Minibinder substitutions against a gammaproteobacterial phosphopantetheine-binding protein

The target is a phosphopantetheine-binding protein from Gammaproteobacteria.

Target sequence: TRALGECRHEPSAEEPLEAHEQALAECLEAVLKRPVRRREASFFSLGGDSLLATRLLAGIRERFGVRLGMADFYRQPTLAGLARHLQAQTVEIEETQLEEGVL

Starting binder: DDDEELTEEDKRLVTSFAIELADEADDDDDELKKGIKSGIKILKGSMSSEEARALLEEALDELDDENPDFDKIKEILEEFKGII

Predicted complex (target, then binder):
Amino acid sequence: TRALGECRHEPSAEEPLEAHEQALAECLEAVLKRPVRRREASFFSLGGDSLLATRLLAGIRERFGVRLGMADFYRQPTLAGLARHLQAQTVEIEETQLEEGVL
Amino acid sequence: DDDEELTEEDKRLVTSFAIELADEADDDDDELKKGIKSGIKILKGSMSSEEARALLEEALDELDDENPDFDKIKEILEEFKGII
């Protein structure tokens, strides 16, 4: 739960991620083995492939309880795309799973 | 068993998702075509059976056609799934 009204959603991938975006970025990082900090960076440009995409969507379905389609992912294979589909299917983000810390 | 990097479950999942993409794709879906192609290439790289590789090459040839028949690609992938 972080301050609203900062430039987190507005202009670019350098903004701090919202809680659901951070959770999705963690899923991407687990699969890609590298940080994902840009909302528009293509999963495939970062080294993803169909196997990793399969594992990614399985993890997201498990963590968030939503069913993101593989076709929808391939049409916009980015953090922004995942966040958009996640929001469209649920507005309830499990905020208690995301803790901002020095960890 | 085989000398591939993928487990048998990985192969099944990648195949199932490639079928899902083919089921939704049309001739204007460049991103879905990329996904199908990527999946097929991953599977082909893991196969030593000439029968399995031939099915995957047939699917790739159809996908590279100017007007791909995604129902045919789906059928080929379902046949492949049945032999793995």
């Amino acid at each position: 739960t972080r301050a609203l009204g900062e430039c987190r959603h507005e202009p670019s991938a350098e903004e701090p991620l919202e809680a659901h975006e951070q959770a999705l970025a963690e899923c991407l990082e687990a699969v890609l083995k590298r940080p994902v900090r840009r909302r528009e960076a293509s999963f495939f440009s970062l080294g993803g492939d169909s196997l990793l995409a399969t594992r990614l969507l399985a993890g997201i379905r498990e963590r968030f309880g939503v069913r993101l389609g593989m076709a929808d992912f391939y049409r916009q294979p980015t953090l922004a795309g995942l966040a958009r589909h996640l929001q469209a299917q649920t507005v309830e983000i499990e905020e208690t799973q995301l803790e901002e810390g020095v960890l | 068993d085989d000398d591939e990097e993928l487990t048998e479950e990985d192969k099944r999942l990648v195949t199932s998702f490639a079928i899902e993409l083919a089921d939704e794709a049309d001739d204007d879906d460049d991103e879905l075509k990329k996904g199908i192609k990527s999946g097929i290439k991953i599977l082909k790289g893991s196969m030593s059976s000439e029968e399995a590789r031939a099915l995957l090459e047939e699917a790739l040839d159809e996908l590279d056609d100017e007007n791909p028949d995604f129902d045919k690609i789906k059928e080929i992938l379902e046949e492949f799934k049945g032999i793995i």

Structures and outcomes alike are computational: each call rests on a prediction, not an assay.

Mutant p.Asp10Gln/p.Ile42Tyr has lower predicted affinity than the incumbent, initially the starting binder. Binder Asp10, in helix 1, forms a salt bridge with target Arg55 and touches Leu51, while binder Ile42, in helix 2, rests against target Ser50. The mutant cannot be placed reliably; lost charge or added bulk could be responsible.

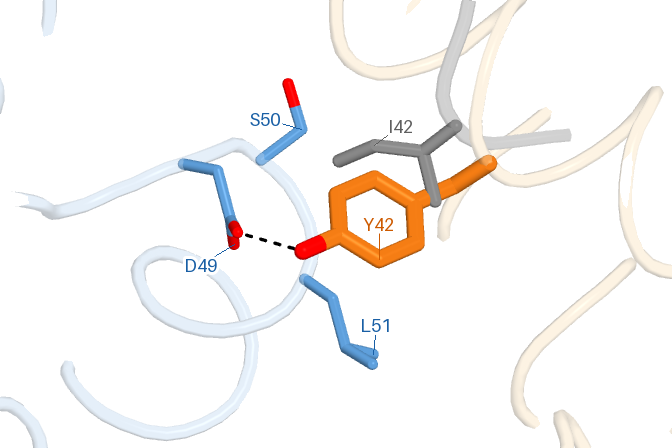
The p.Ile42Tyr substitution near target Asp49, Ser50 and Leu51, with the old side chain gray, the new orange and target residues blue. Each close-up shows one of several predicted models, with close polar atoms joined by dashes; the text follows the consensus of the predictions, so the two can differ.

The p.Leu21Tyr/p.Glu31Met mutant is thought to be less able to bind. In the incumbent, helix 1's Leu21 nestles against target Met70, Ala71 and Tyr74, while helix 2's Glu31 only grazes the target. The new arrangement is uncertain, but tyrosine may be too large for that hydrophobic patch.

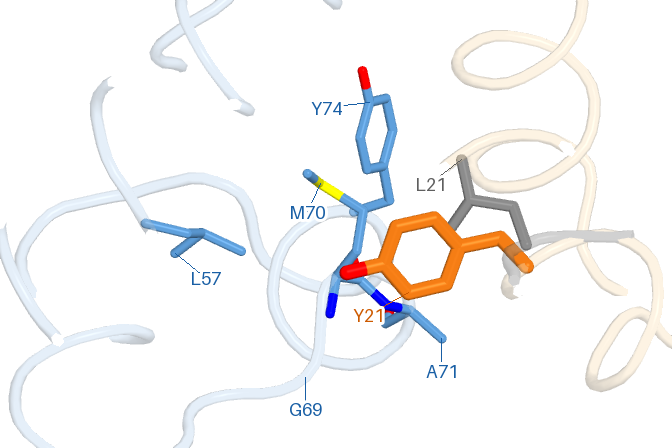
The p.Leu21Tyr substitution, overlaid on the earlier pose, near target Met70, Ala71 and Tyr74.

In our computational screen, p.Leu6Met leaves binding about unchanged. Either flexible methionine or branched leucine in this binder loop covers target Leu51, suggesting they are interchangeable here. The incumbent stays.

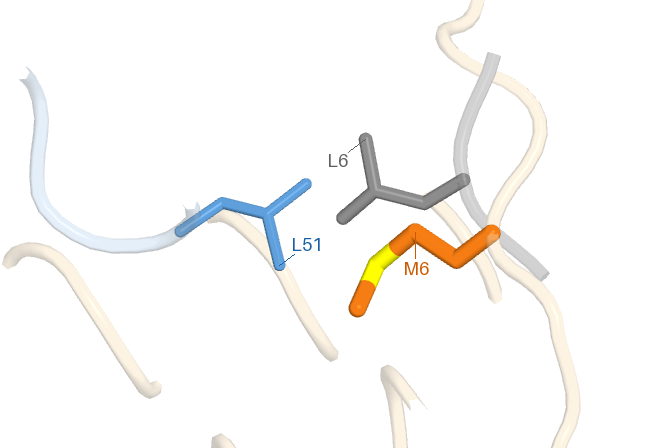
The p.Leu6Met substitution beside target Leu51.

Predicted binding after p.Gly39Asn/p.Ile42Ser is also essentially unchanged. On binder helix 2, Ser42 replaces isoleucine's packing against target Ser50 with a hydrogen bond, perhaps an even trade. Asn39 reaches more target residues than glycine but only brushes them. Neither is kept.

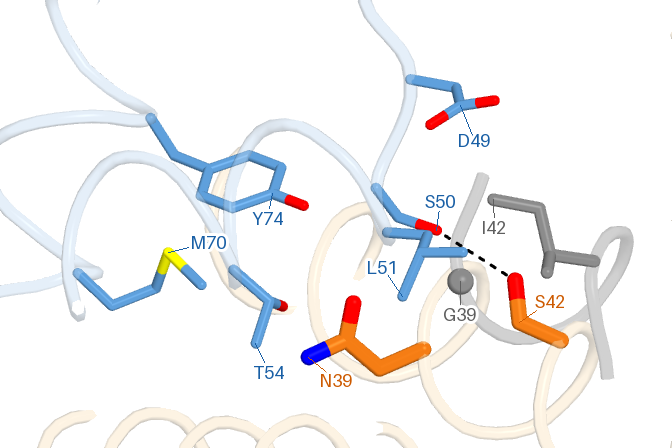
The p.Gly39Asn/p.Ile42Ser substitutions near target Ser50, Thr54 and Tyr74.

With p.Val14Thr/p.Glu20Lys/p.Gly39Asn, the binder may well bind far less avidly, and no dependable pose emerges. Binder Asn39 was tolerated in the preceding pair, which points tentatively to helix 1. There, threonine adds a hydroxyl where valine meets the greasy target Leu51, and lysine reverses a charge near target Gly69 and Met70.

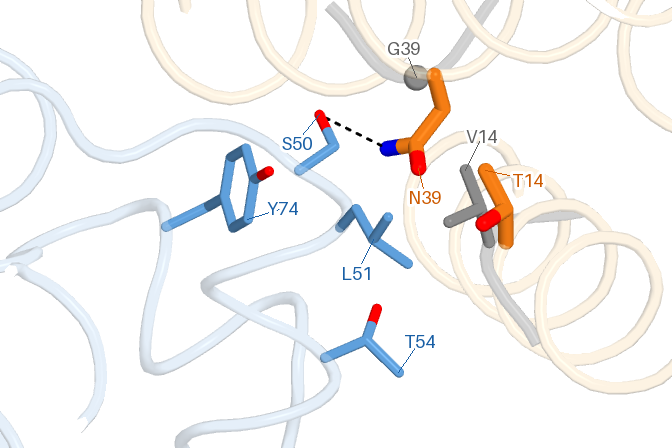
The p.Val14Thr and p.Gly39Asn substitutions near target Ser50, Leu51 and Thr54.

The computed verdict on p.Phe17Val/p.Leu21Met/p.Ile42Tyr is reduced binding. The incumbent's Phe17, in helix 1, lies across target Thr54, Arg61 and Met70, next to the patch its Leu21 covers. Altering both may loosen the helix, but the pose is unresolved, and binder Tyr42 also appeared in an earlier weakened mutant.

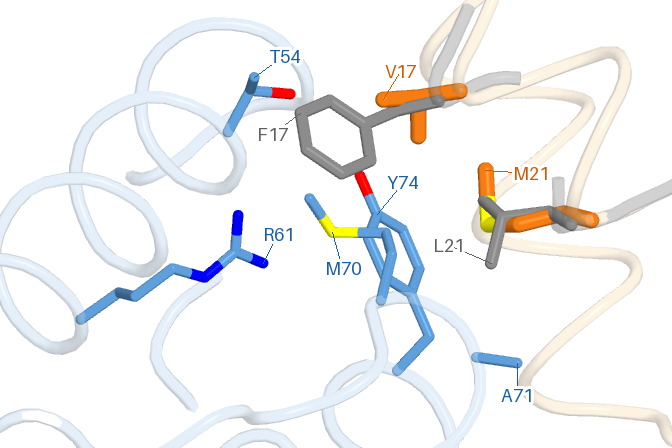
The p.Phe17Val and p.Leu21Met substitutions near target Thr54, Met70 and Tyr74.

Mutant p.Asp10Asn/p.Glu24Arg/p.Asp29Val has lower predicted affinity. It removes the acids that pair binder position 10 with target Arg55 and binder loop position 29 with target Arg75, and adds a positive charge beside target Ala71. Poorer charge matching is a plausible cause, though the model settles on no clear complex.

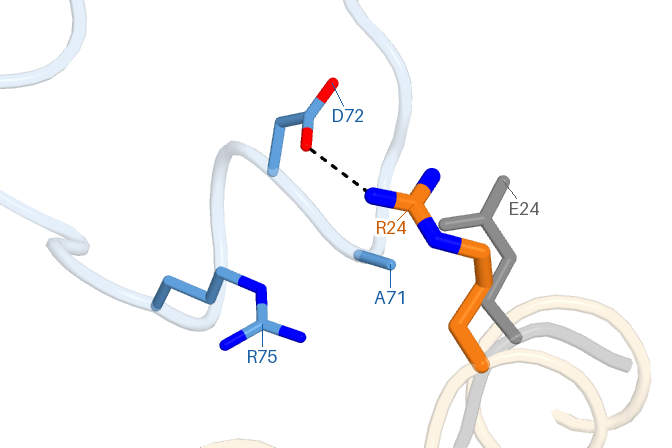
The p.Glu24Arg substitution near target Ala71, Asp72 and Arg75.

The p.Leu13Phe/p.Phe17Asn mutant is thought to bind about as well as the incumbent. On binder helix 1, Phe13 leans on target Thr54 as leucine does. Binder Asn17 gives up the ring's contact with target Arg61 but still meets Met70 and hydrogen-bonds to Thr54, which may compensate. The pair is not kept.

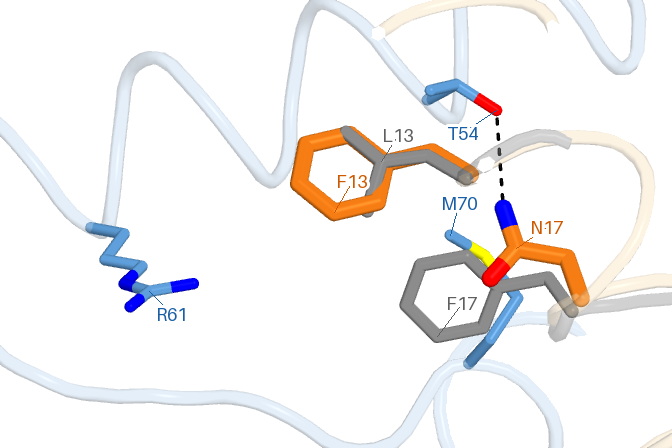
The p.Leu13Phe/p.Phe17Asn substitutions, with the old binder overlaid on the new pose, near target Thr54, Arg61 and Met70.

In our computational screen, p.Gly39Ser strengthens binding, and this mutant becomes the incumbent. The contacts do not explain it: serine, like glycine, only skims target Ser50, and binder Leu32 loses touch with target Arg75. Replacing a flexible glycine may steady helix 2.

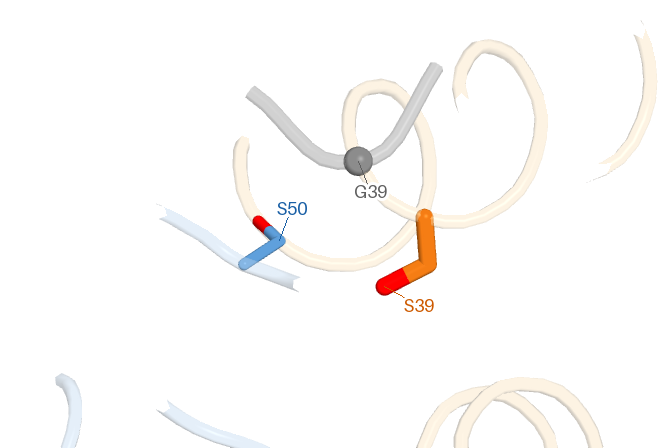
The p.Gly39Ser substitution beside target Ser50.

Binding after p.Leu6Met/p.Val14Leu/p.Ile36Leu is tentatively predicted to improve, and all three are carried forward. Binder Met6, neutral earlier, still covers target Leu51. The longer binder Leu14 reaches target Ser50, whereas the incumbent's valine meets Thr54; helix 2's position 36 makes no lasting contact either way. Binder Glu24 and Leu32 engage target Arg75 while contacts with Arg61 lapse, suggesting a shift in seating that cannot be assigned to one substitution.

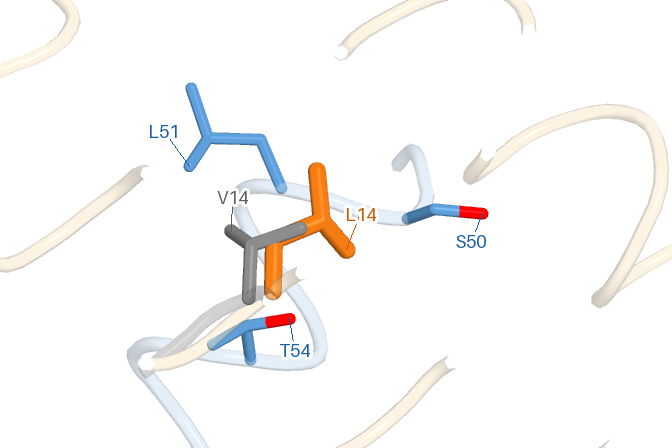
The p.Val14Leu substitution near target Ser50, Leu51 and Thr54.

With p.Leu32Asp/p.Gly35Leu, the binder may well bind far less avidly. On its helix 2, Leu32 sits against target Ala71 and Arg75, and Gly35 lies close to target Ser50 and Tyr74. Aspartate removes hydrophobic surface, and leucine may crowd a tight approach. Both are inferences, since no trustworthy pose results.

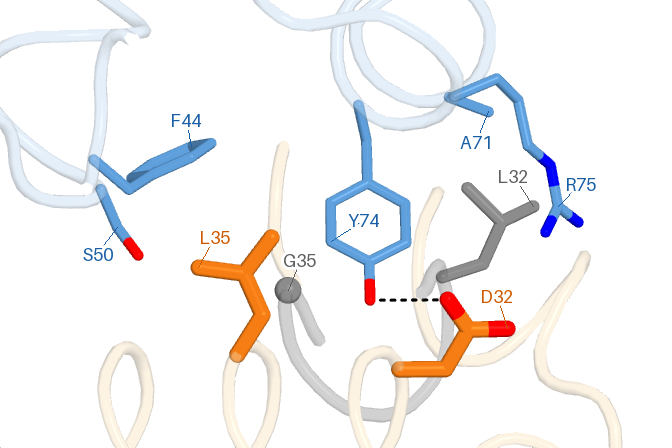
The p.Leu32Asp/p.Gly35Leu substitutions near target Ser50, Ala71, Tyr74 and Arg75.

The computed verdict on p.Asp10Gly/p.Phe17Tyr/p.Asp29Glu is reduced binding. Binder Tyr17 keeps phenylalanine's contacts with target Thr54, Leu57 and Met70, and binder Glu29 keeps the bridge to target Arg75. Binder Gly10 loses both target Leu51 and Arg55 and may weaken its helix, making it the likeliest cause, though it is not tested alone.

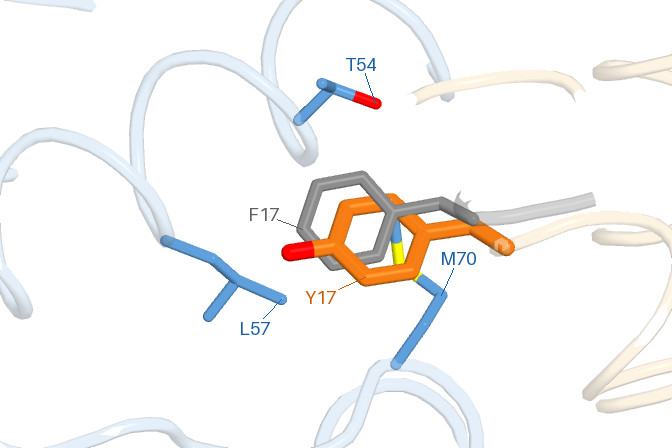
The p.Phe17Tyr substitution near target Thr54, Leu57 and Met70.

Mutant p.Phe17Asn/p.Ser38Asp has higher predicted affinity and becomes the incumbent. Binder Asn17 again hydrogen-bonds to target Thr54 and touches Met70. On binder helix 2, Ser38 already hydrogen-bonds to target Ser50; aspartate also presses against that residue and bonds to its backbone, as a carboxylate readily can near a helix's start. Binder Gly35 gains a backbone bond to the same serine. The credit belongs to the pair.

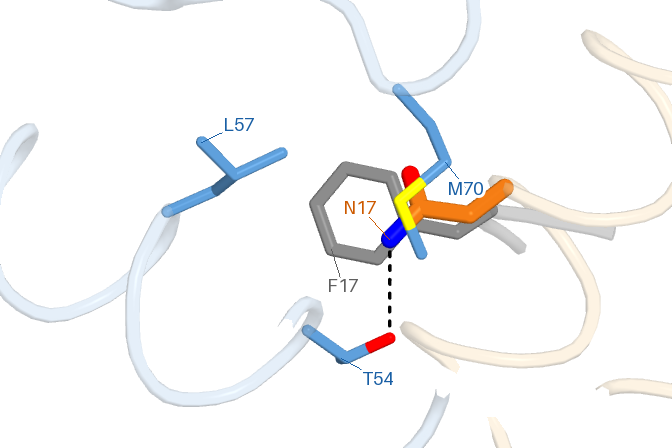
The p.Phe17Asn substitution near target Thr54, Leu57 and Met70.

The p.Glu31Met/p.Leu32Trp/p.Asp38Ser mutant is thought to be far less able to bind. Binder Met31 gains packing against target Tyr74, but the bulky Trp32 merely grazes that ring and abandons target Ala71 and Arg75. Binder Ser38 keeps a hydrogen bond to target Ser50 but loses the backbone bond. These losses seem to outweigh the gain.

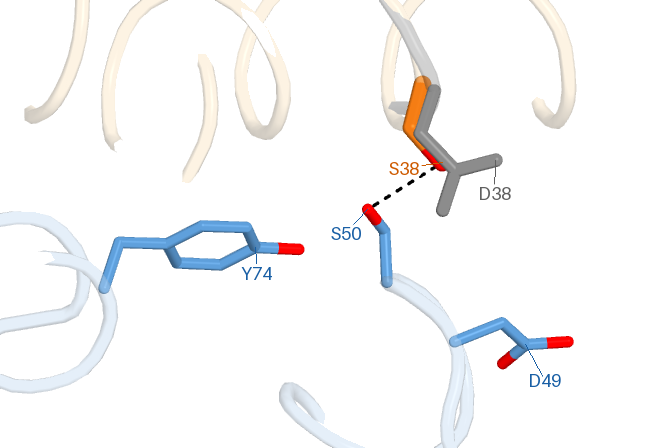
The p.Asp38Ser substitution near target Asp49, Ser50 and Tyr74.

In our computational screen, p.Glu24Asn leaves binding about unchanged, and the incumbent stays. This helix 1 position still touches target Ala71 but no longer bridges to Arg75. That bridge appears dispensable, perhaps because binder Asp29 serves the same arginine, or because a new backbone bond from binder Asp3 to target Arg55 compensates.

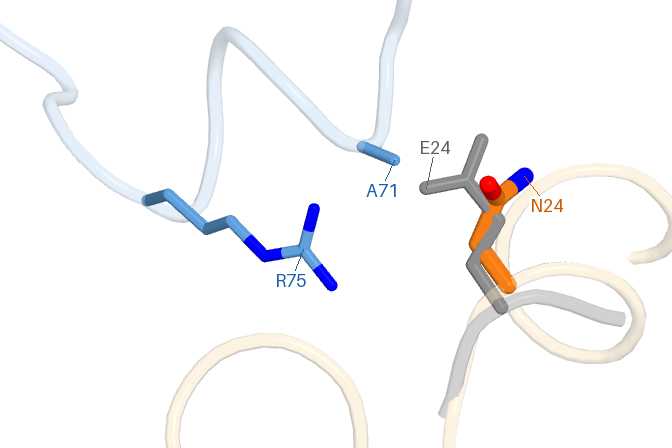
The p.Glu24Asn substitution near target Ala71 and Arg75.

Binding after p.Glu20Asn/p.Glu24Asn/p.Asp61Asn is tentatively predicted to improve, and all three are kept. Where binder Glu20 hardly reaches the target, asparagine's amide hydrogen-bonds to the backbone of target Met70 and Ala71. Binder Asn24 behaves as before, helix 3's Asn61 makes no stable contact, and binder Leu13 leaves target Thr54. The new bonds offer a plausible explanation, but Asn20 is not tested separately.

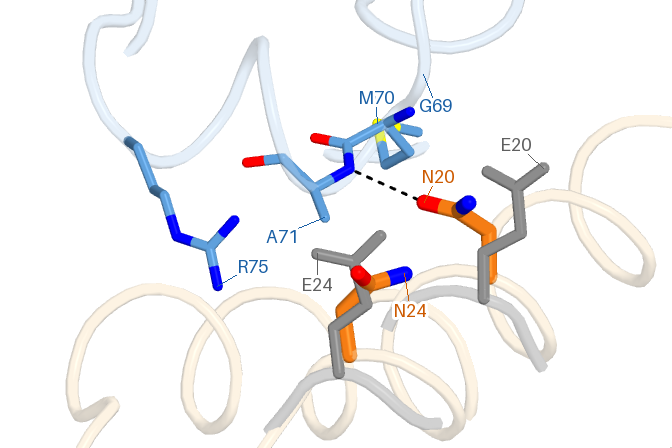
The p.Glu20Asn and p.Glu24Asn substitutions near target Gly69, Met70, Ala71 and Arg75.

This mutant is the best overall, with a confidently modelled interface and far better predicted binding than the start.

Final binder: DDDEEMTEEDKRLLTSNAINLADNADDDDDELKKGLKDSIKILKGSMSSEEARALLEEALNELDDENPDFDKIKEILEEFKGII

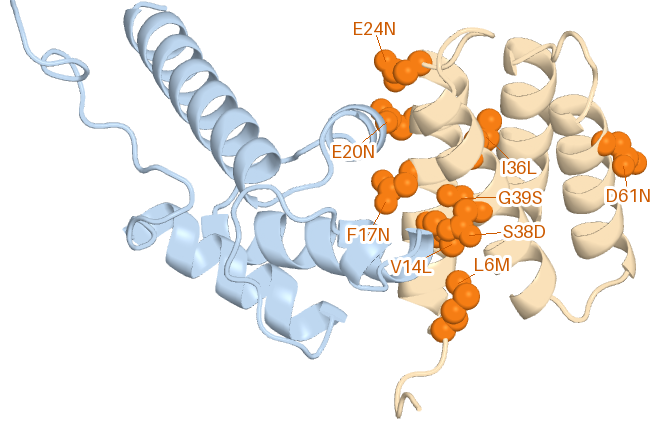
The whole final complex, with the target pale blue, the binder pale orange and substituted side chains as orange spheres.

The predictions favor a binder that surrounds target Ser50 with hydrogen bonds, here from binder Asp38, the backbone of Gly35 and, in the final model, Ser39. They favor short amides at binder positions 17 and 20, facing target Thr54 and the Met70–Ala71 backbone, and acids at 10 and 29, facing target Arg55 and Arg75. Medium-sized hydrophobic side chains complete the interface: binder Met6 and Ile42 against target Leu51, Leu14 against target Ser50 and Thr54, and Leu21 and Leu32 over the target's Met70–Arg75 stretch.

The predictions disfavor removing the acid at binder position 10, adding positive charge at 20 or 24, and placing aspartate at 32, leucine at 35 or large aromatics at 21, 32 or 42. These warnings all come from combined substitutions, so each is provisional.